# Substitutions in a minibinder against a bacterial HIT domain-containing protein

Target, a bacterial HIT domain-containing protein: MHTLIHERVEAAVRGENPCVICRMSSGWAVLGDHQFLPGYSLLLADPIVDDLNDLPHEDRQQFLMDMATLGDAVLAITDAYRINYSIPGNEDPALHAHLHPRYEWEPAAMKSESVWAYSSEDHASRAFDKERDEPLMSAMRQYLTQRGSSTPTLIWN

Starting binder: MTKEERRGANPRTELLYAELTQRGFDFIPKVALDGQSITILPDEEDVPEIERLVKEYDLDITVKAQ

A model of the two together, with the target as the first chain:
């Protein structure tokens, strides 16, 4: 089955995915299609597997650590106070993690809710825009590069 | 250059990042909600030199100690 995530991973491999922040050990860090919560990112597993639990343990550890490291970048680069991490996969069973940053300016009613409580209209209210979002992507790429996220060991002198 | 040409999406921003990295500065590039306003957060002792480089690159980037 060829899914949207398959298409996005294939485009990333060809250098044709405009949302790509950088390559990480376990896959591709990308900005999400919607930026109503600015910095909404995904980690797209590459090689593609159906589910987190299909990964051999060593690869699974790497994916989860890369997911958390990507979250560190979001928290460092934005004013988000928290990340909502999720790996549902019900509609698209190519392994990918969602990282939704959460902000103090969100409506009070939404602060205690999962990000998935927002309506489809809320999610769609601010689309990804390459020109607008490039400074965010560049800053995240710089942060991850300085931390050696695509290199297992960083020796700082 | 226009004000917009000096802000976040400017290709010179990545050149600045590369130079700061080459010089060994530890810094965080923080991006405001508007997606365009950048603040560079280095160690306090590095602020003056990084401000000089920002000006040299003709970029509208704020520098504040971490």
């Amino acid at each position: 089955m060829h899914t949207l995530i398959h298409e996005r991973v294939e485009a990333a491999v060809r250098g044709e995915n405009p949302c790509v922040i950088c390559r990480m050990s376990s896959g591709w860090a990308v900005l999400g299609d919607h930026q109503f919560l600015p910095g909404y990112s995904l980690l797209l597993a590459d090689p593609i597997v159906d589910d987190l639990n299909d990964l051999p343990h060593e690869d699974r550890q790497q994916f989860l650590m890369d997911m958390a490291t990507l979250g560190d970048a979001v928290l460092a680069i934005t004013d988000a106070y928290r990340i909502n991490y999720s790996i549902p996969g019900n509609e698209d069973p190519a392994l990918h993690a969602h990282l939704h940053p959460r902000y103090e300016w969100e409506p009070a009613a939404m602060k205690s809710e999962s990000v998935w409580a927002y309506s489809s209209e809320d999610h769609a209210s601010r689309a990804f825009d390459k020109e607008r979002d490039e400074p965010l992507m560049s800053a995240m790429r710089q942060y991850l590069t300085q931390r050696g996220s695509s290199t297992p060991t960083l020796i700082w002198n | 250059m226009t004000k917009e040409e000096r802000r976040g999406a400017n290709p010179r921003t990545e050149l600045l990042y590369a130079e700061l990295t080459q010089r060994g500065f530890d810094f965080i590039p923080k991006v405001a909600l508007d997606g365009q306003s950048i603040t560079i957060l280095p160690d306090e002792e590095d602020v003056p030199e990084i401000e000089r480089l920002v000006k040299e690159y003709d970029l509208d980037i704020t520098v504040k100690a971490q």

All structures and binding effects here are computational predictions, not measurements.

## Y17V, F27L and L33M

In the starting binder, the first parent, Y17 rests against target S138 and Q142, F27 against target Q142 and Q146, and L33 against target P38 and W105. With these substitutions, predicted binding gets much worse. No reliable complex emerges, possibly because two aromatic contacts go at once, and the parent stays.

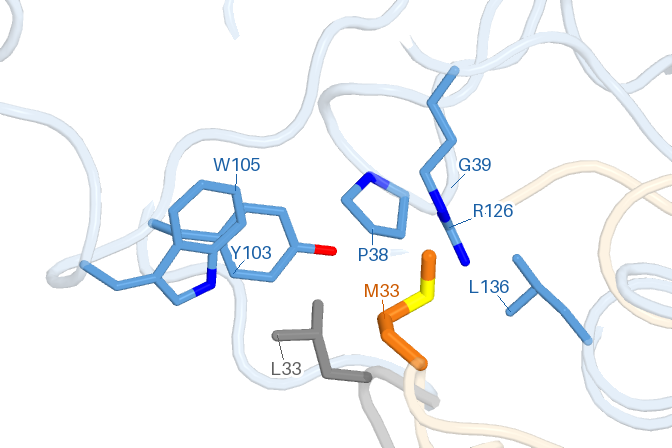
L33M overlaid on the parent's pose near target P38 and W105, with the old side chain gray, the new one orange and target residues blue. Throughout, dashed lines are the polar contacts of just the one model drawn; the text follows the consensus of the predictions, so the two can differ.

## A9H, F27L and L33E

Binder A9, in the first helix, grazes target E131 and P135, while F27 meets target Q142 and Q146 and L33 meets target P38 and W105. Next to the parent, this variant is predicted to bind far worse and is dropped. Its placement is uncertain. F27L is a recurring suspect, but is not isolated.

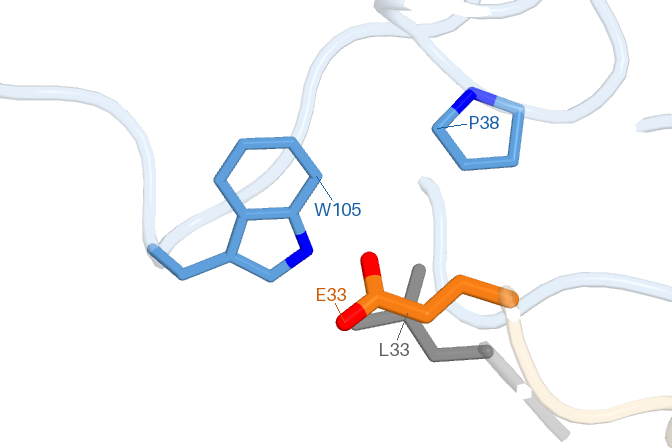
L33E with target P38 and W105.

## Y17V and D34Y

Binder Y17 lies against target S138 and Q142, and loop residue D34 brushes target R132. The variant greatly underperforms the parent in prediction and is set aside. No dependable pose results; valine may be too short to replace the ring, and it suits helices poorly.

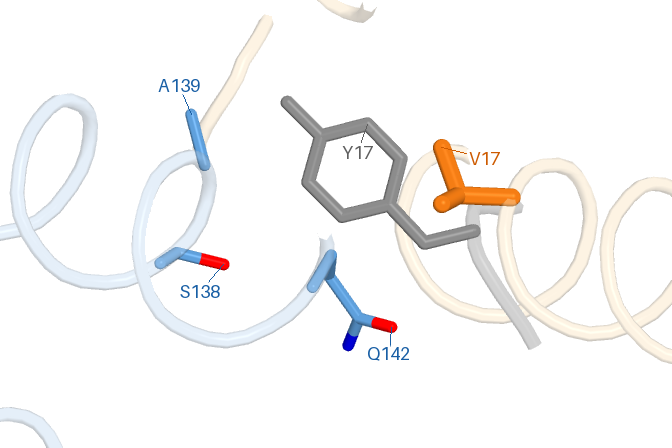
Y17V with target S138, A139 and Q142.

## G8T and P29K

Binder G8 skims target P135, while P29, in the first strand, nestles against target I77, A139 and Q142. Modelled binding after these substitutions is much weaker, so neither is kept. The complex is unresolved, but a long, charged lysine plausibly fits badly in proline's largely nonpolar site.

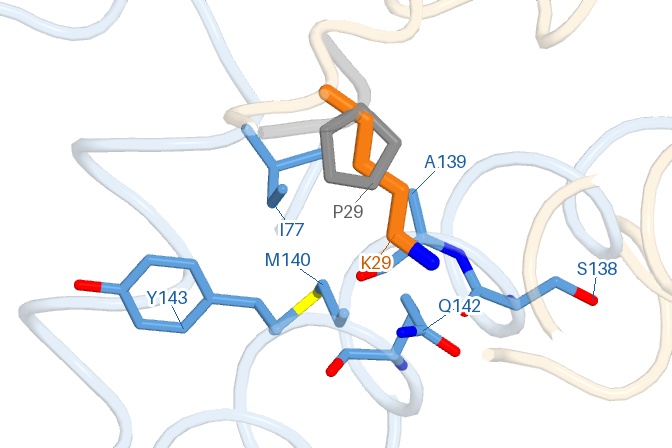
P29K overlaid on the parent's pose near target I77, A139 and Q142.

## K30H and A32G

Binder K30 forms a salt bridge with target D79 and hydrogen-bonds to the backbone of target A76 and T78; A32 has no stable contact. Predicted affinity is higher, and this variant becomes the parent.

H30 lies against target I77 and T78 and hydrogen-bonds to D79, while binder P29 and L33 lose contact with target I77 and P38, respectively. The compact ring may suit this surface better than lysine, though glycine could also help by freeing the backbone.

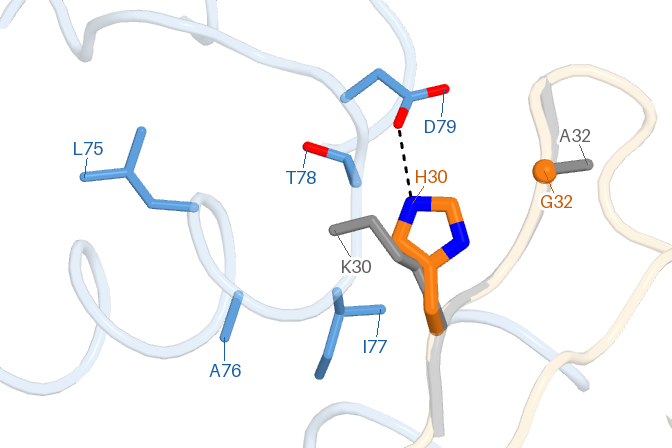
K30H and A32G with target A76, I77, T78 and D79.

## D26Y and H30S

Binder loop residue D26 just reaches target Q146, and H30 engages target I77, T78 and D79. Computed affinity is severely compromised, and the parent stands. No trustworthy pose is found, but serine is probably too small to reproduce histidine's packing.

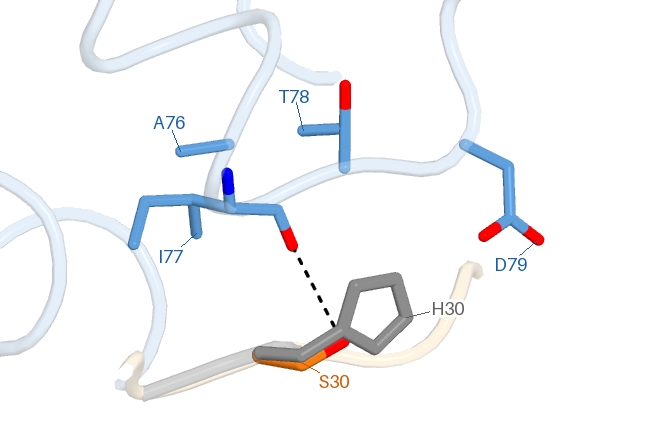
H30S with target I77, T78 and D79.

## R6M, G8V and T21S

Along the binder's first helix, R6 has no lasting contact, G8 grazes target P135, and T21 hydrogen-bonds to target Q142. Here predicted binding gets better, and all three substitutions carry forward.

S21 keeps the hydrogen bond, and neither M6 nor V8 makes steady contact. Binder N10, however, gains packing against target E134 and a hydrogen bond to S138. The benefit may be indirect, perhaps from a better-seated helix once the flexible glycine is gone.

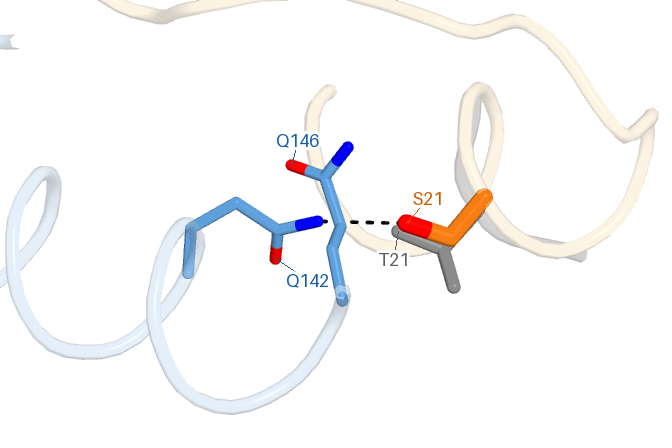
T21S with target Q142 and Q146.

## Y17F, F25V and V31I

Binder Y17 meets target S138 and Q142, and F25 brushes target Q146. Binder V31 pairs its backbone with target I77 and rests against I77 and L136. This variant is expected to bind far worse than the parent and is discarded. Its pose is unreliable; isoleucine might crowd the backbone pairing, but either other substitution could be responsible.

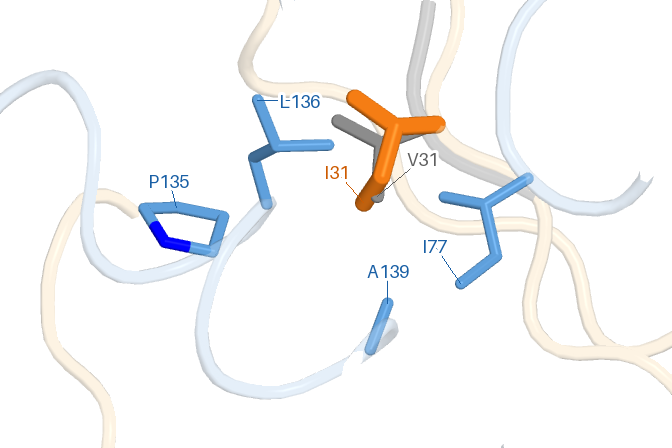
V31I with target I77 and L136.

## A9V, L16F and H30K

Binder helix residues A9 and L16 lack stable target contacts, whereas H30 engages target I77, T78 and D79. In prediction, the variant falls far short of the parent, which is retained. No convincing complex forms. Lysine is compatible with the starting pose, so the bulkier helix residues may share the blame.

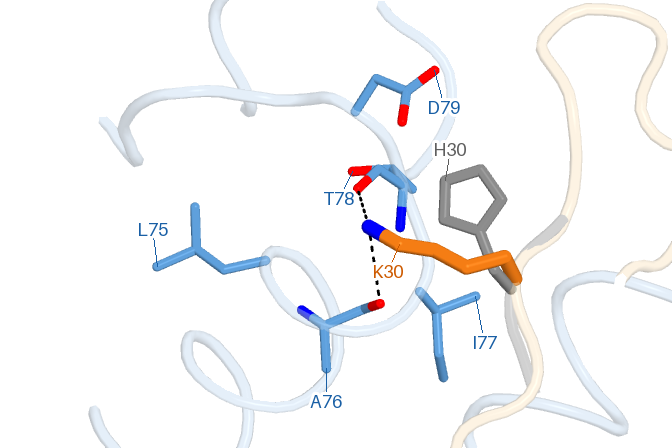
H30K with target I77, T78 and D79.

## F27Y and L33F

Binder F27 lies against target Q142 and Q146, and L33 against target W105. Predicted binding after both enlargements is much weaker, and they are dropped. Without a credible pose, contacts cannot explain the loss.

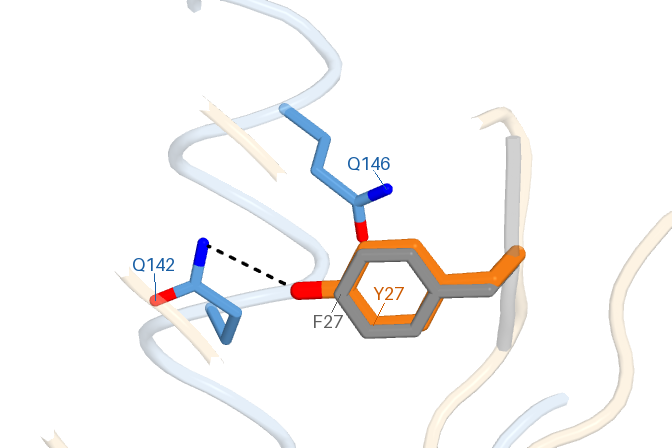
F27Y with target Q142 and Q146.

## F27T and I38R

Binder F27 covers target Q142 and Q146, its backbone hydrogen-bonding to the latter; I38, in the binder's second strand, skims target P135. Modelled affinity is far lower, so the parent stays.

T27 hydrogen-bonds to target Q146 and R147, and R38 still only skims P135. Binder Y17 and P29 gain packing, but N10 loses its hydrogen bond to target S138 and E14 its packing there. The added polar contacts apparently cannot offset these losses and the missing ring.

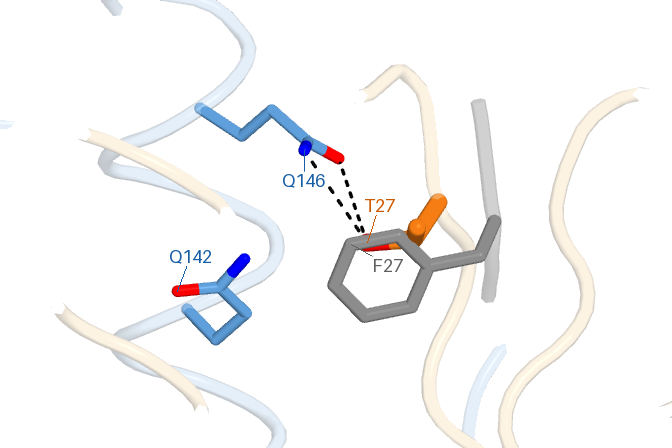
F27T with target Q142 and Q146.

## N10Y and F25S

Binder N10 sits against target E134 and P135 and hydrogen-bonds to S138, while F25 lightly touches target Q146. Predicted affinity is badly compromised, and neither substitution is kept. Placement is uncertain, though tyrosine may be too bulky for asparagine's niche.

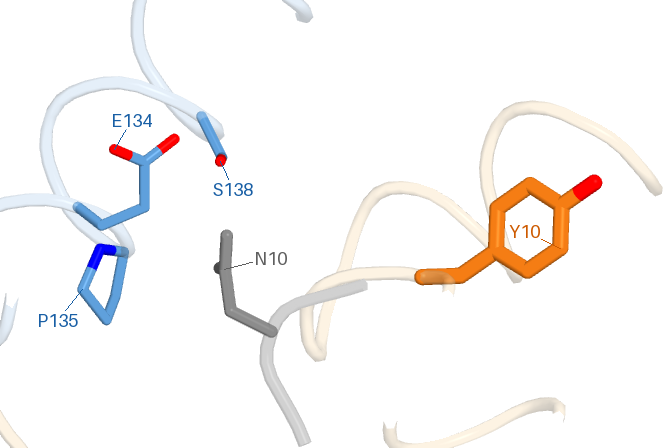
N10Y overlaid on the parent's pose near target E134, P135 and S138.

## N10A, V31A and L33N

Binder N10 contacts target E134, P135 and S138; V31 contacts target I77 and L136; L33 contacts target W105. With this set, computed binding gets much worse, leaving the parent in place. No reliable pose remains, plausibly because the alanines strip packing from helix and strand together.

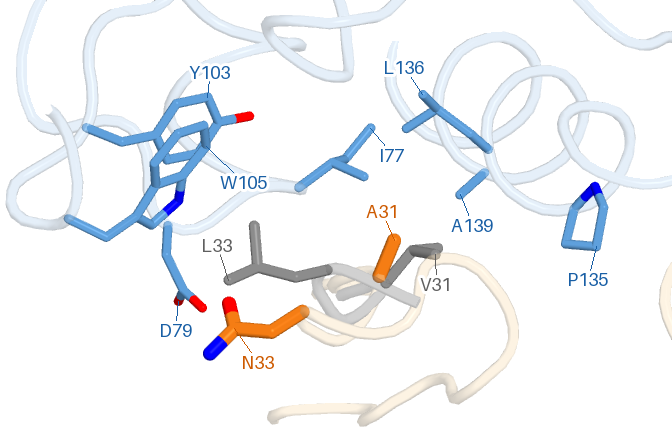
V31A and L33N overlaid on the parent's pose near target I77, W105 and L136.

## F27L, H30L and Q36E

Binder F27 rests on target Q142 and Q146, H30 hydrogen-bonds to target D79, and Q36 to the backbone of target R132. Compared with the parent, the variant is predicted to bind far worse and is rejected. The complex is unresolved. Neither leucine nor charged glutamate has a side-chain hydrogen-bond donor, which may contribute.

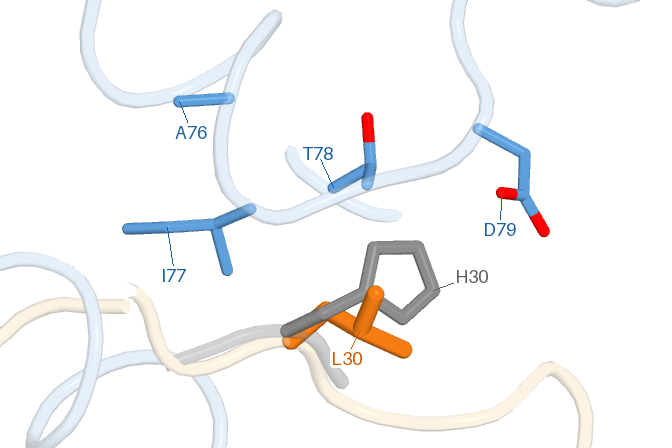
H30L overlaid on the parent's pose near target I77, T78 and D79.

## Y17F and Q36R

Binder Y17 leans on target S138 and Q142, and loop residue Q36 hydrogen-bonds to the backbone of target R132. The variant heavily underperforms the parent in prediction and goes no further.

The pose shifts: F17 retains only target Q142, R36 merely grazes target R132 and P135, and binder N10 loses its hold on target E134 and S138. Arginine may be repelled by R132, though the missing tyrosine hydroxyl could also matter.

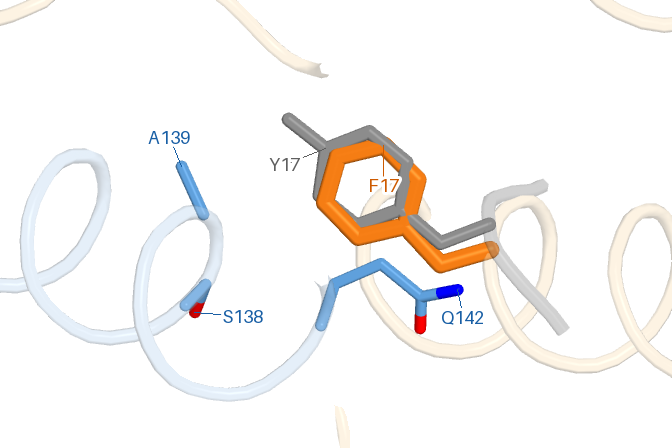
Y17F with target S138, A139 and Q142.

## S21Q and D26E

Binder S21 hydrogen-bonds to target Q142, and D26 brushes target Q146 and R147. Expected binding after lengthening both is much weaker, so the parent remains.

Q21 keeps the bond, E26 has no steady contact, and binder H30 gains a hydrogen bond to the backbone of target T78. Binder N10 loses target E134 and S138, suggesting that the longer side chains displace the helix.

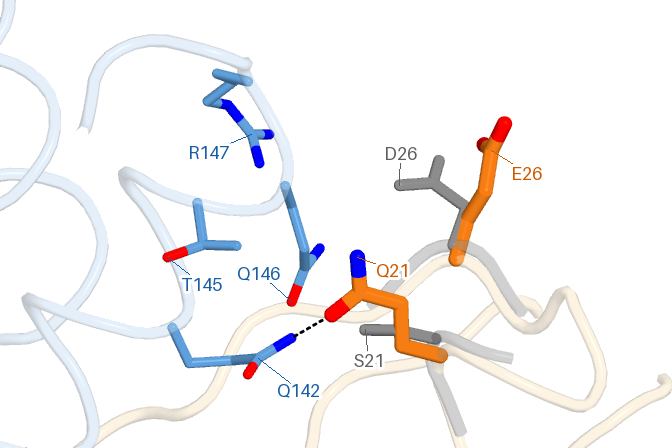
S21Q and D26E with target Q142, Q146 and R147.

## H30M and V31Y

Binder H30 engages target I77, T78 and D79, and neighboring V31 fits against target I77 and L136. Predicted affinity is far lower, and the pair is dropped. No dependable pose emerges; tyrosine probably overfills the valine site, and methionine cannot replace the bond to D79.

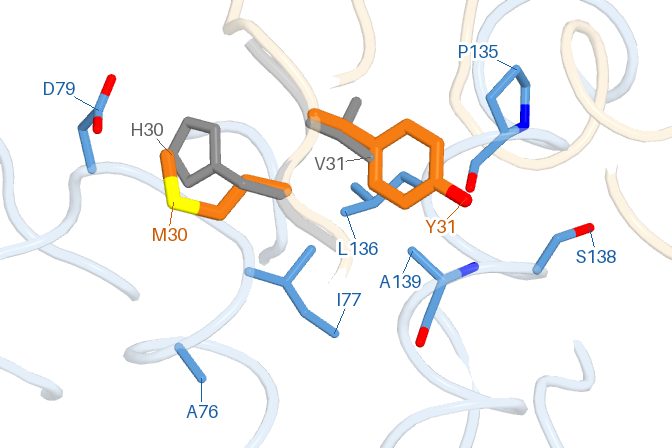
V31Y and H30M overlaid on the parent's pose near target I77, D79 and L136.

## P11K and L33P

Binder P11, in the first helix, has no stable target contact, and loop residue L33 rests on target W105. Predicted affinity is improved, and both substitutions are kept.

K11 makes no steady contact and P33 only grazes target D79. Binder K3, M6 and R7 now pack against target E131, although N10 loses its hydrogen bond to target S138. Removing a helical proline may let the helix's start settle onto the target, while P33 may stiffen the loop; their contributions cannot be separated.

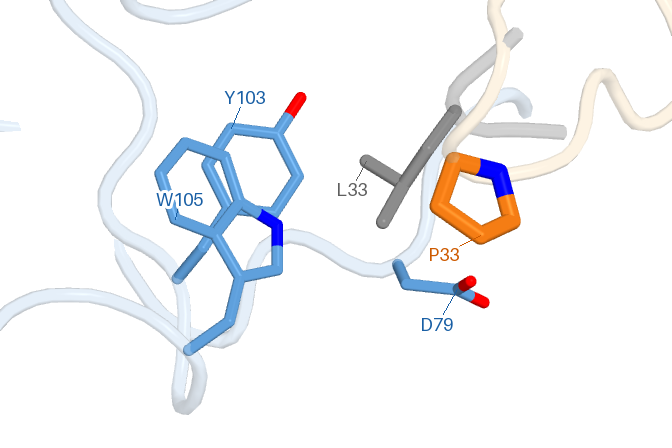
L33P with target D79, Y103 and W105.

## The resulting design

The best design carries R6M, G8V, P11K, T21S, K30H, A32G and L33P. It is predicted to bind far better than the starting binder, with a confidently modelled interface.

Final sequence: MTKEEMRVANKRTELLYAELSQRGFDFIPHVGPDGQSITILPDEEDVPEIERLVKEYDLDITVKAQ

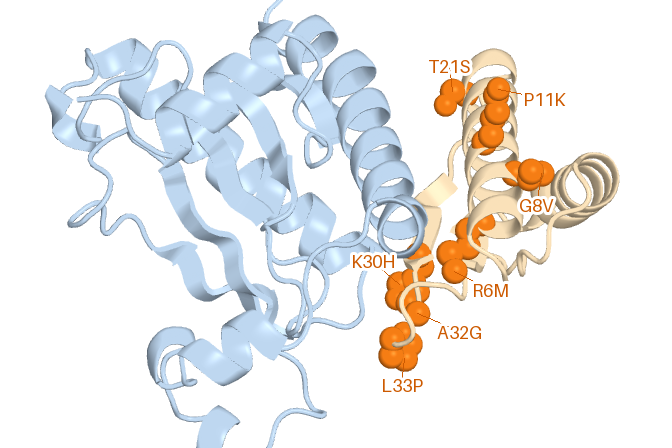
The whole final complex, with the target pale blue, the binder pale orange and side chains that differ from the start as orange spheres.

## What this target wants from a binder

The predictions favor a binder strand with compact, nonpolar P29 against target I77 and A139, and V31 against target I77 and L136, its backbone paired with I77. Between them, H30 offers both packing and a hydrogen bond to target D79. Nearby, F27 lays an aromatic ring on target Q142.

On the binder's helix, they favor aromatic Y17 and small, polar S21 at target Q142, acidic E14 at target R141, and compact N10 against target E134 and P135. Basic K3 and R7 form salt bridges with target E131, with M6 packed alongside. In the binder's loop, neutral Q36 bonds to the backbone of target R132.

Contact with target W105 and the bond from binder N10 to target S138 appear dispensable, whereas replacing helical glycine and proline accompanies predicted gains. The predictions argue against replacing binder Y17 or F27, resizing N10 or V31, lengthening S21, or putting charge at positions 29 and 36. Because every variant combines substitutions, each of these preferences remains an inference.